Q: The target is an archaeal fumarate hydratase: MAVRLRTPLGEEDILTLRAGDVVHLSGTVYTARDSAHRKILELAGKGELPLDLEGAVIYHCGPVVRKGCGGYEVVSAGPTTSARMNRYLEGILPLGVRGIIGKGGMNPAPFKGRAVYFAFTGGAGSLAAKSIKKVREVLWLDELGTPEAVWVLEVEDFPLLVAIDANGSSLYGR

The starting minibinder is: EDDDDDDDDEGDDDYNDLMVELMRLIREFVKSGSKKETRIVLEMLLDIFEGSDNPESLRRAKEELEELLEELN

Backbone model:
Amino acid sequence: MAVRLRTPLGEEDILTLRAGDVVHLSGTVYTARDSAHRKILELAGKGELPLDLEGAVIYHCGPVVRKGCGGYEVVSAGPTTSARMNRYLEGILPLGVRGIIGKGGMNPAPFKGRAVYFAFTGGAGSLAAKSIKKVREVLWLDELGTPEAVWVLEVEDFPLLVAIDANGSSLYGR
Amino acid sequence: EDDDDDDDDEGDDDYNDLMVELMRLIREFVKSGSKKETRIVLEMLLDIFEGSDNPESLRRAKEELEELLEELN
Repeated sequence: MAVRLRTPLGEEDILTLRAGDVVHLSGTVYTARDSAHRKILELAGKGELPLDLEGAVIYHCGPVVRKGCGGYEVVSAGPTTSARMNRYLEGILPLGVRGIIGKGGMNPAPFKGRAVYFAFTGGAGSLAAKSIKKVREVLWLDELGTPEAVWVLEVEDFPLLVAIDANGSSLYGR
Repeated sequence: EDDDDDDDDEGDDDYNDLMVELMRLIREFVKSGSKKETRIVLEMLLDIFEGSDNPESLRRAKEELEELLEELN
């Protein structure tokens, strides 16, 4: 049976999850790729970050978006390769981030005691788009462009697999 | 035998134990889950394991995952 999770994630949430758990995630999720991570870390270092990332879940994703009458709609939201973001983990996790969604895995050591890595790959973009119910806002769209902007998404029952847990176990191996 | 070779690597033993527990959980999930969700989960696992250089236990897990996917069809 799948575990139901709601953002923001608490300490107890991440400490009870185990590699291999199937979860259904609901709440706010933040997309970020390379440029978004750099921007977040730059602004956090200045005390100017306009986001509260305590308990946050970051989704390594450059979504395909369409502008409609009432705002933005996500057309496709498949994950991007997480290994590219390993260099940002030591800066990002201390901001209170407790979950990361991506593909391909990450270095497991930084997650210990702190956060969980969720894998997502099934049918990629269209499945994720079905779970995304609303685009709440977008940050730095003009500066970073569509795939690199931070898209603040509301998701419901987003199916994910715990691949790296906060106890040090990783399905990716060593 | 293969077991003797694996006894010398503490990291492999931990991972092998993880794989045993994972496959136990997956077999239970297959019995109780919807066919659609089960397929999604099995495909996620195979993607996670894609391209990994592996202890023998992972190779066996991948084979079992593929067999489980075939049974869903």

A: Every structure and binding effect discussed here is computed, not measured.

Q: What does the first step, S52M, do?

A: The binder's Ser52 sits in a loop and grazes target Tyr172. With methionine there, computed binding goes down. Met52 rests against Tyr172, but binder Leu18 loses target Ser169 and binder Ile48 loses target Leu161, which may outweigh the gain. The starting design remains the template, the best design so far on which each step builds.

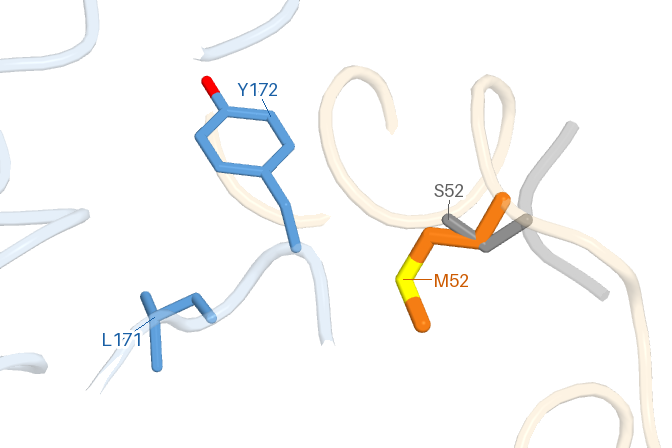
S52M beside target Leu171 and Tyr172, with the old side chain gray, the new one orange and target residues blue. Throughout, dashed lines are the polar contacts of just the one model drawn; a bond that most other predictions lack is treated as absent in the text.

Q: What about L22V+M44I?

A: Binder Leu22, in helix 1, brushes target Gly20 and Leu171, while Met44, in helix 2, lies against target Phe120, Leu160 and Leu161. Predicted affinity increases, and both mutations enter the template. The new valine makes only light contact, whereas Ile44 meets target Ala119, Phe120, Thr121 and Leu161. The binder loses its Leu18 contact with Ser169, Asp47 packing with Thr121 and Ile48 contact with Leu161. A stiffer, branched side chain at 44 may suit this largely nonpolar patch, but neither mutation can be credited alone.

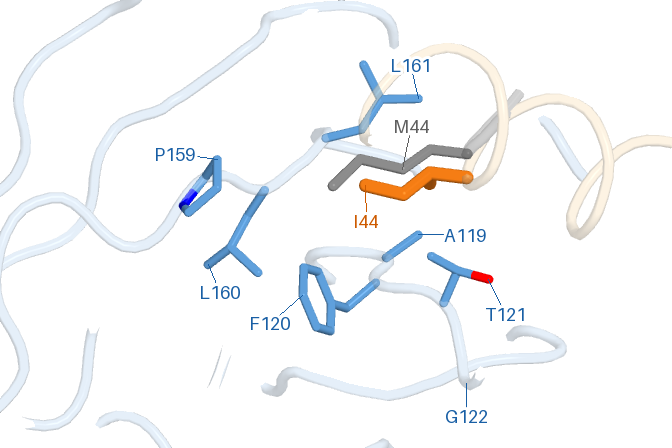
M44I among target Ala119, Phe120, Thr121, Leu160 and Leu161.

Q: How does E37K+E43A fare?

A: In binder helix 2, Glu37 hydrogen-bonds to target His24, and Glu43 just reaches target Thr121. The variant is less likely to bind, by the model. Lys37 still leans on His24 but makes no hydrogen bond, and Ala43 stays at the edge of Thr121. The missing bond is a plausible cause, despite a new backbone bond between binder Asp53 and target Tyr172, though either mutation could contribute.

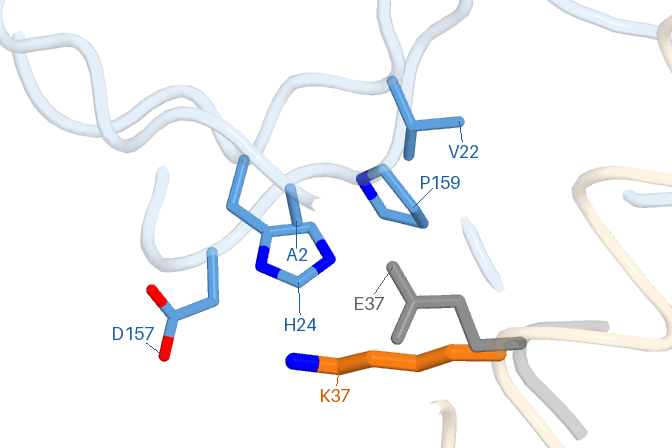
E37K near target Val22, His24 and Pro159.

Q: And D8N+Y15W, in helix 1?

A: Binder Asp8 forms a salt bridge with target Arg174. Tyr15 hydrogen-bonds to the backbone of target Leu171 and lies against that residue and Gly173. Predicted affinity decreases. Asn8 has no lasting contact, and Trp15 keeps only Gly173. Removing either the charge or the tyrosine hydroxyl could account for the result.

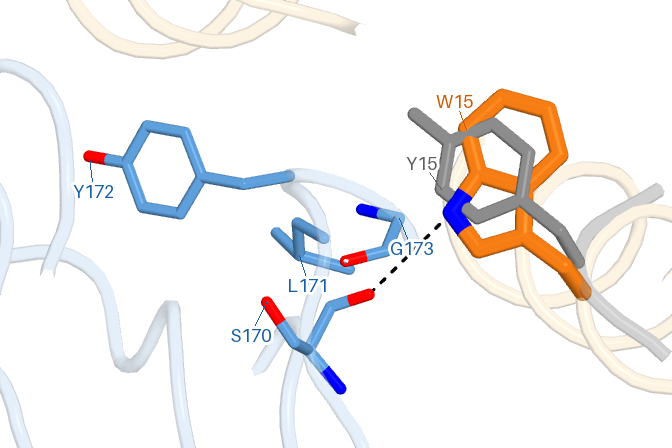
Y15W alongside target Ser170, Leu171, Tyr172 and Gly173.

Q: What happens with L18I?

A: Leu18, on binder helix 1, sits against target Leu171. Computed binding goes down with this swap. Ile18 contacts target Ser169 instead, suggesting that branching nearer the backbone trades a hydrophobic partner for a less suitable polar one.

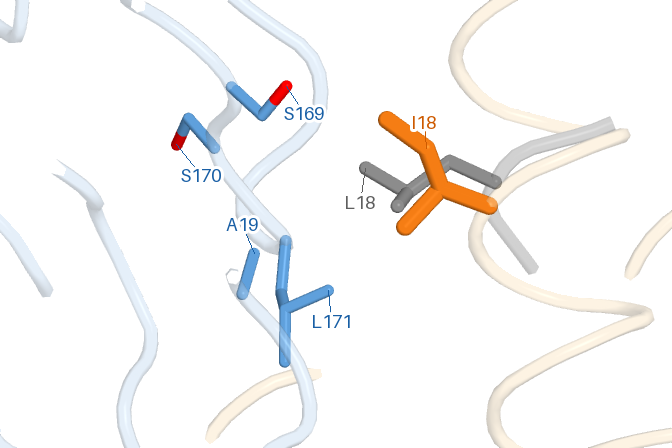
L18I with target Ala19, Ser169, Ser170 and Leu171.

Q: What comes of I40L+I48S?

A: Both are in binder helix 2, where Ile40 touches target Leu127 and Ile48 nestles among target Ala119, Leu171 and Tyr172. The model makes this variant far less likely to bind. It cannot be placed reliably on the target, so its contacts are unknown. Putting a small polar serine into a hydrophobic cluster looks the harsher change, but the pair does not separate the effects.

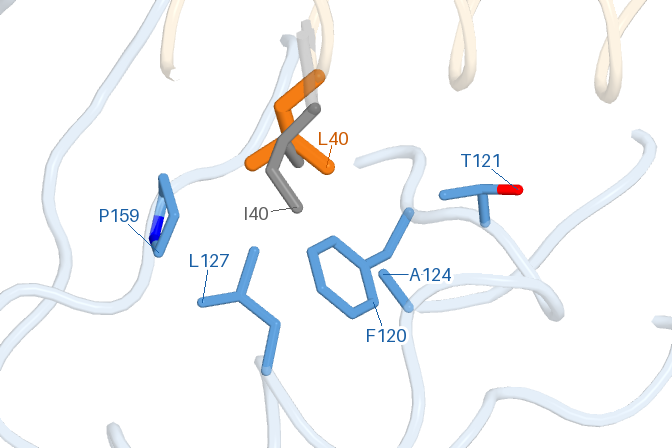
I40L near target Phe120, Leu127 and Pro159.

Q: And D9W+F29V?

A: In binder helix 1, Asp9 has no stable partner, while Phe29 rests on target Val22. Predicted affinity decreases sharply, and no dependable bound arrangement emerges. Valine may be too short to cover the target's Val22, though the bulky tryptophan could also be responsible.

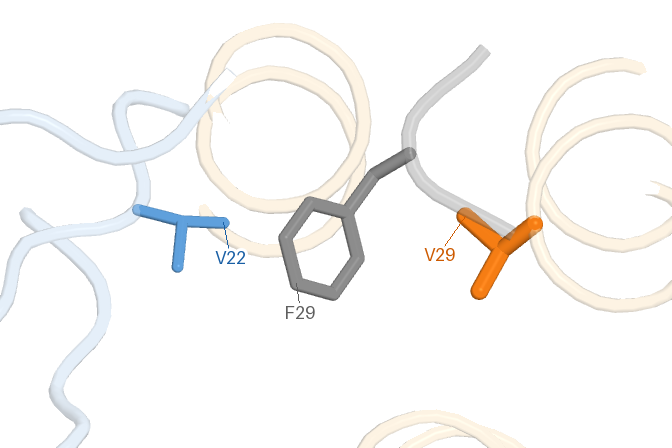
F29V beside target Val22, with the variant overlaid on the earlier design's pose.

Q: What does L18F do?

A: The template's Leu18 contacts target Leu171. With phenylalanine, the design is less likely to bind, by the model. The ring reaches target Ala19, Ser169 and Ser170 as well as Leu171, so the contacts alone do not explain the decline. Shape may matter more here than the amount of surface touched.

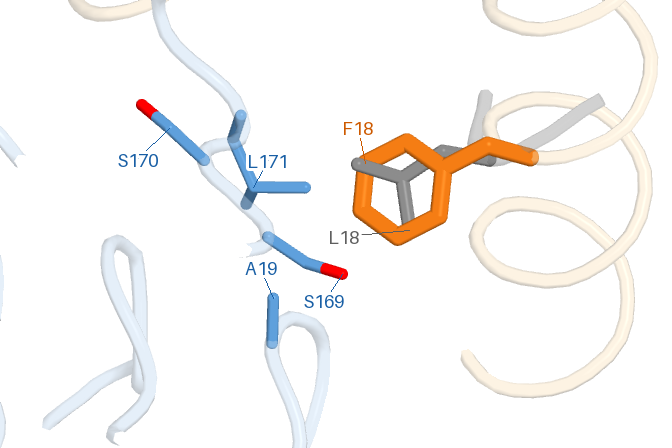
L18F with target Ala19, Ser169, Ser170 and Leu171.

Q: How about V41A?

A: Val41, in binder helix 2, presses against target Val22. Computed binding goes down steeply. Alanine hardly reaches that valine, and a new contact between binder Phe29 and target Ala2 does not compensate. Removing two methyl groups probably leaves a gap in the hydrophobic packing.

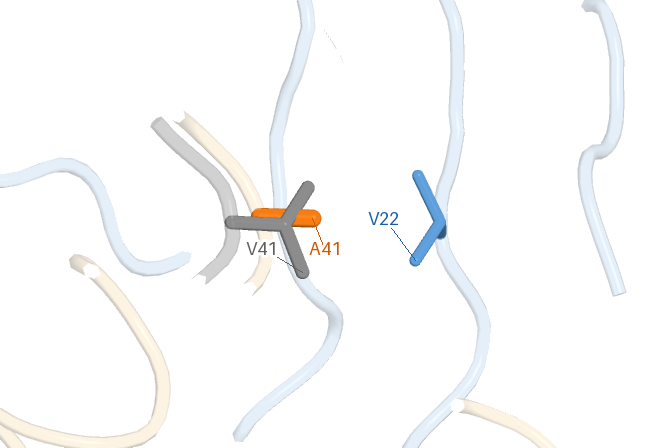
V41A opposite target Val22.

Q: What follows from L18S?

A: This replaces the binder leucine lying against target Leu171, and predicted affinity decreases greatly. Ser18 still touches Leu171 and adds a hydrogen bond to the backbone of target Ser170, but binder Tyr15 loses both its bond and its packing with Leu171. Leucine's nonpolar bulk may help hold the neighbouring tyrosine in place.

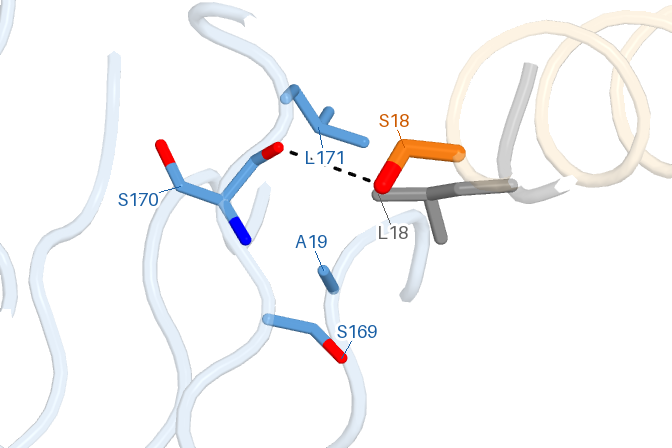
L18S next to target Ser169, Ser170 and Leu171.

Q: And I40E+D47Q?

A: On binder helix 2, Ile40 meets target Leu127, and Asp47 hydrogen-bonds to target Thr121 in this template. By the model, the pair leaves the design much less likely to bind, with no trustworthy placement on the target. Burying a charge against leucine is likely costly, although the change at 47 may share the blame.

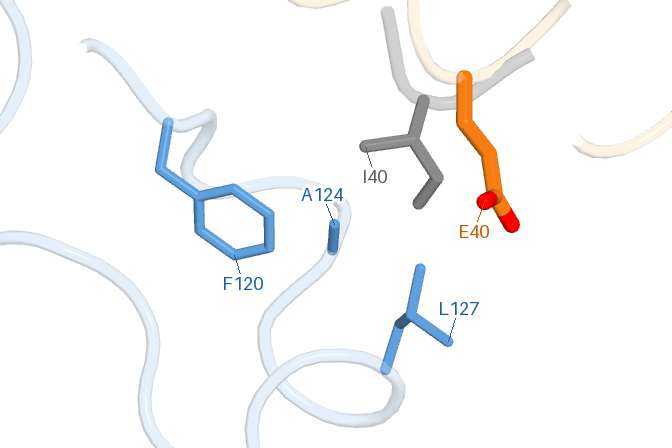
I40E near target Phe120, Ala124 and Leu127, with the variant superimposed on the earlier design's pose.

Q: What does S52M do on the template carrying L22V+M44I?

A: The binder's loop residue Ser52 again only skims target Tyr172. This time computed binding goes up, and S52M joins the template. Met52 settles against Tyr172, and binder Phe49 gains contact with target Leu171. The contacts this mutation cost in the first step had already gone with L22V+M44I, so the same packing may now come without that price. A mutation's value can depend on its background.

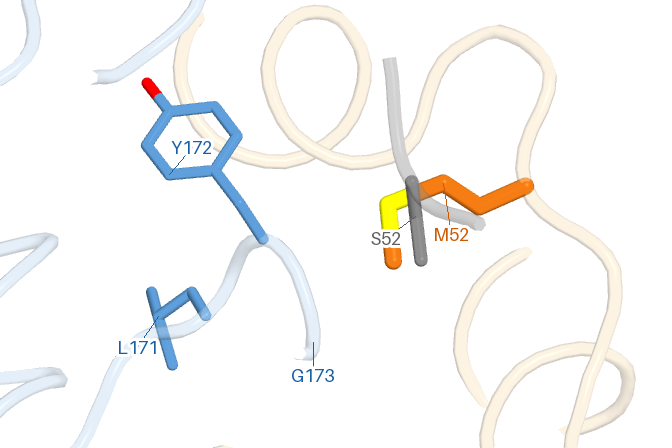
S52M beside target Leu171, Tyr172 and Gly173.

Q: What about D12N?

A: Asp12, in binder helix 1, pairs with target Arg174 in the starting design but has no steady partner in the template. Predicted affinity is essentially unchanged. Asn12 makes no lasting contact either, so the charge seems dispensable. The template keeps aspartate.

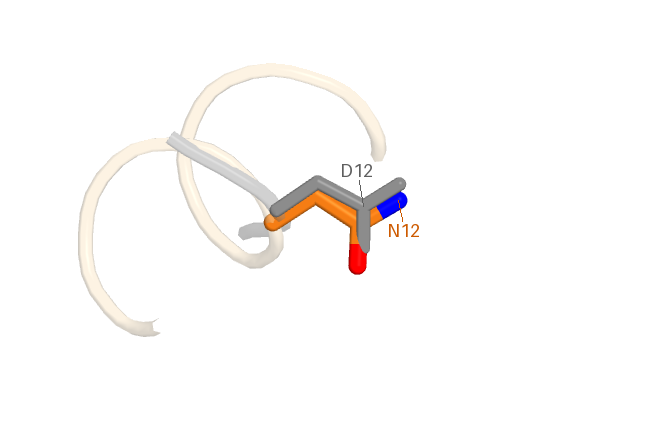
D12N, with no target residue near enough to draw.

Q: How does D47E turn out?

A: Binder Asp47 now lightly touches target Lys103, Phe120, Thr121 and Gly122. Lengthening it makes computed binding go down. Glu47 hydrogen-bonds to Thr121 and the Gly122 backbone, and binder Asp12 regains its salt bridge with target Arg174, but binder Phe49 loses target Leu171. The added polar bonds, which compete with water, may not repay the lost hydrophobic contact.

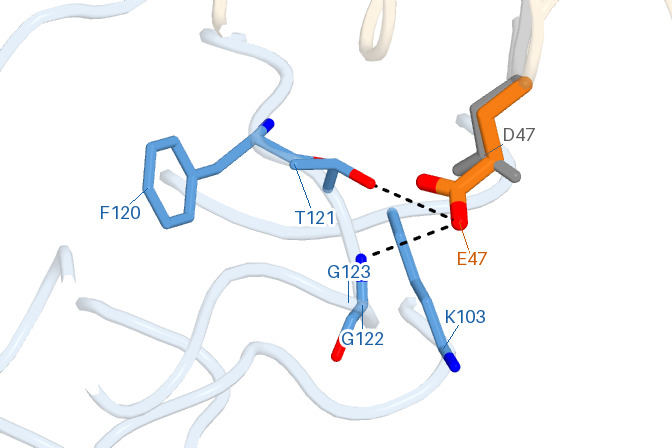
D47E among target Lys103, Phe120, Thr121 and Gly122.

Q: And L18A+E21R?

A: In binder helix 1, Leu18 leans on target Leu171, while Glu21 has no persistent contact. There is a large decrease in predicted affinity. Arg21 forms a salt bridge with target Asp21 and a hydrogen bond to the target's Ala19 backbone, yet Ala18 scarcely reaches Leu171, and binder Phe49 loses it. Thinner packing around Leu171 is a likely cause, though the arginine's own effect is unknown.

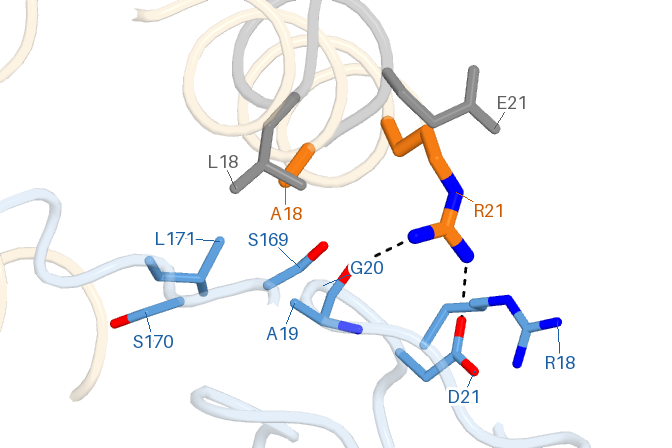
L18A+E21R facing target Ala19, Asp21 and Leu171.

Q: What is the effect of D14R?

A: Asp14, in binder helix 1, makes no regular contact with the target. The variant is far less likely to bind, by the model. Arg14 grazes target Gly173, while binder Tyr15 loses its hydrogen bond and its packing with target Leu171 and Gly173. Binder Glu43 and Asp47 gain contacts around target Thr121, apparently too little to compensate. The long, positive side chain may dislodge the adjacent tyrosine.

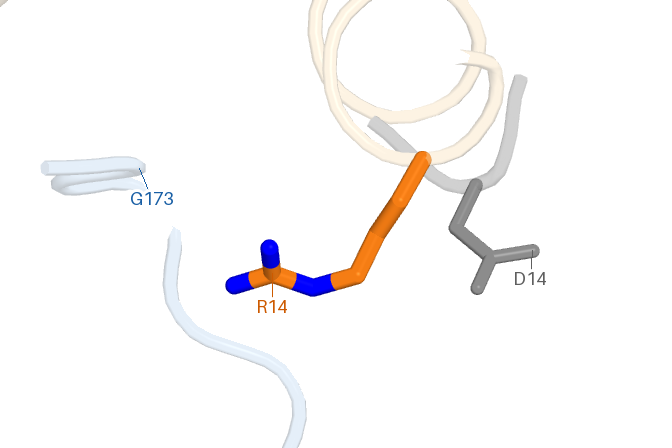
D14R near target Gly173.

Q: What about D9T?

A: Binder Asp9 has no settled partner on the target, and computed binding stays about level. Thr9 finds none either, which fits a position outside the interface. The mutation is not carried forward.

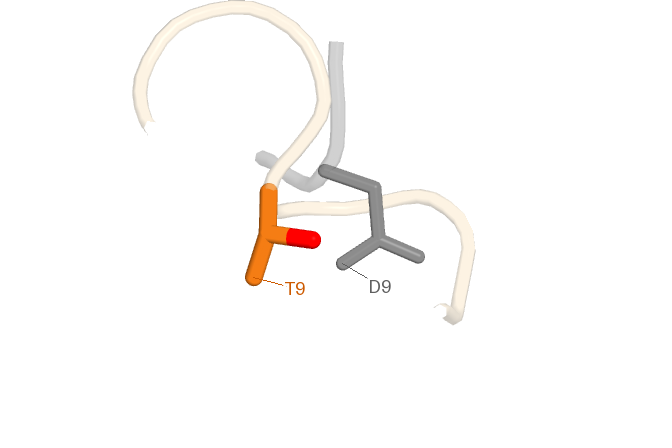
D9T, with no target residue within drawing range.

Q: And E37M?

A: Binder Glu37 lies against target His24 and hydrogen-bonds to it. Computed binding goes down a long way, and the binder's position becomes uncertain. Methionine lacks the carboxylate, so this result and E37K+E43A both suggest that the bond matters. The contacts do not explain why methionine fares worse than that pair.

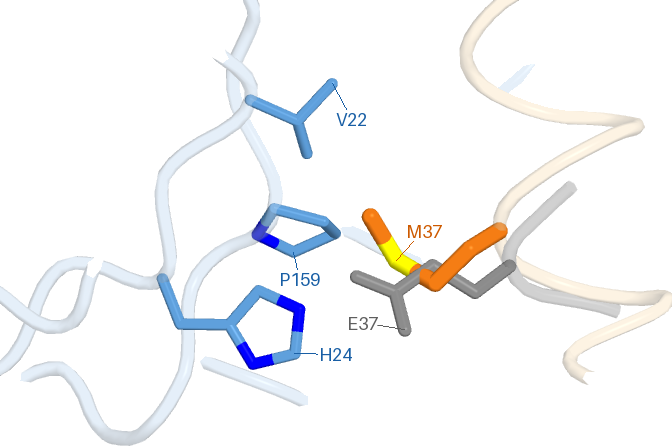
E37M with target Val22, His24 and Pro159.

Q: Which design is best overall?

A: The one carrying L22V+M44I+S52M, whose predicted affinity is far above the start's and whose interface is modelled with confidence: EDDDDDDDDEGDDDYNDLMVEVMRLIREFVKSGSKKETRIVLEILLDIFEGMDNPESLRRAKEELEELLEELN

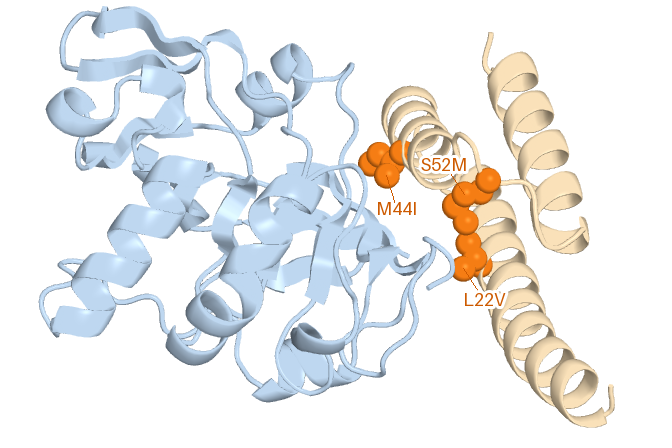
The whole final complex, with the target pale blue, the binder pale orange and the side chains changed by L22V+M44I+S52M as orange spheres.

Q: What does this target want from a binder?

A: The predictions favor a closely fitted hydrophobic face. On binder helix 2, that means Ile40 against target Leu127 and Pro159, Val41 against target Val22, Ile44 and Leu45 around target Leu161, and Ile48 and Phe49 at target Leu171. Helix 1 adds Phe29 on the target's Val22, a valine at 22 on target Gly20, and Leu18 on Leu171, where leucine beats isoleucine, phenylalanine and serine. Loop Met52 on target Tyr172 helps once L22V+M44I is present.

They also favor two polar anchors: binder Tyr15 bonded to the target's Leu171 backbone, and binder Glu37 bonded to target His24. They disfavor removing those bonds, shrinking Val41, putting polar side chains into the hydrophobic face, and trading packing for extra hydrogen bonds or salt bridges. Binder positions 9 and 12 tolerate small neutral replacements, but arginine at 14, beside the tyrosine anchor, is predicted to be costly even though the original residue has no steady hold on the target.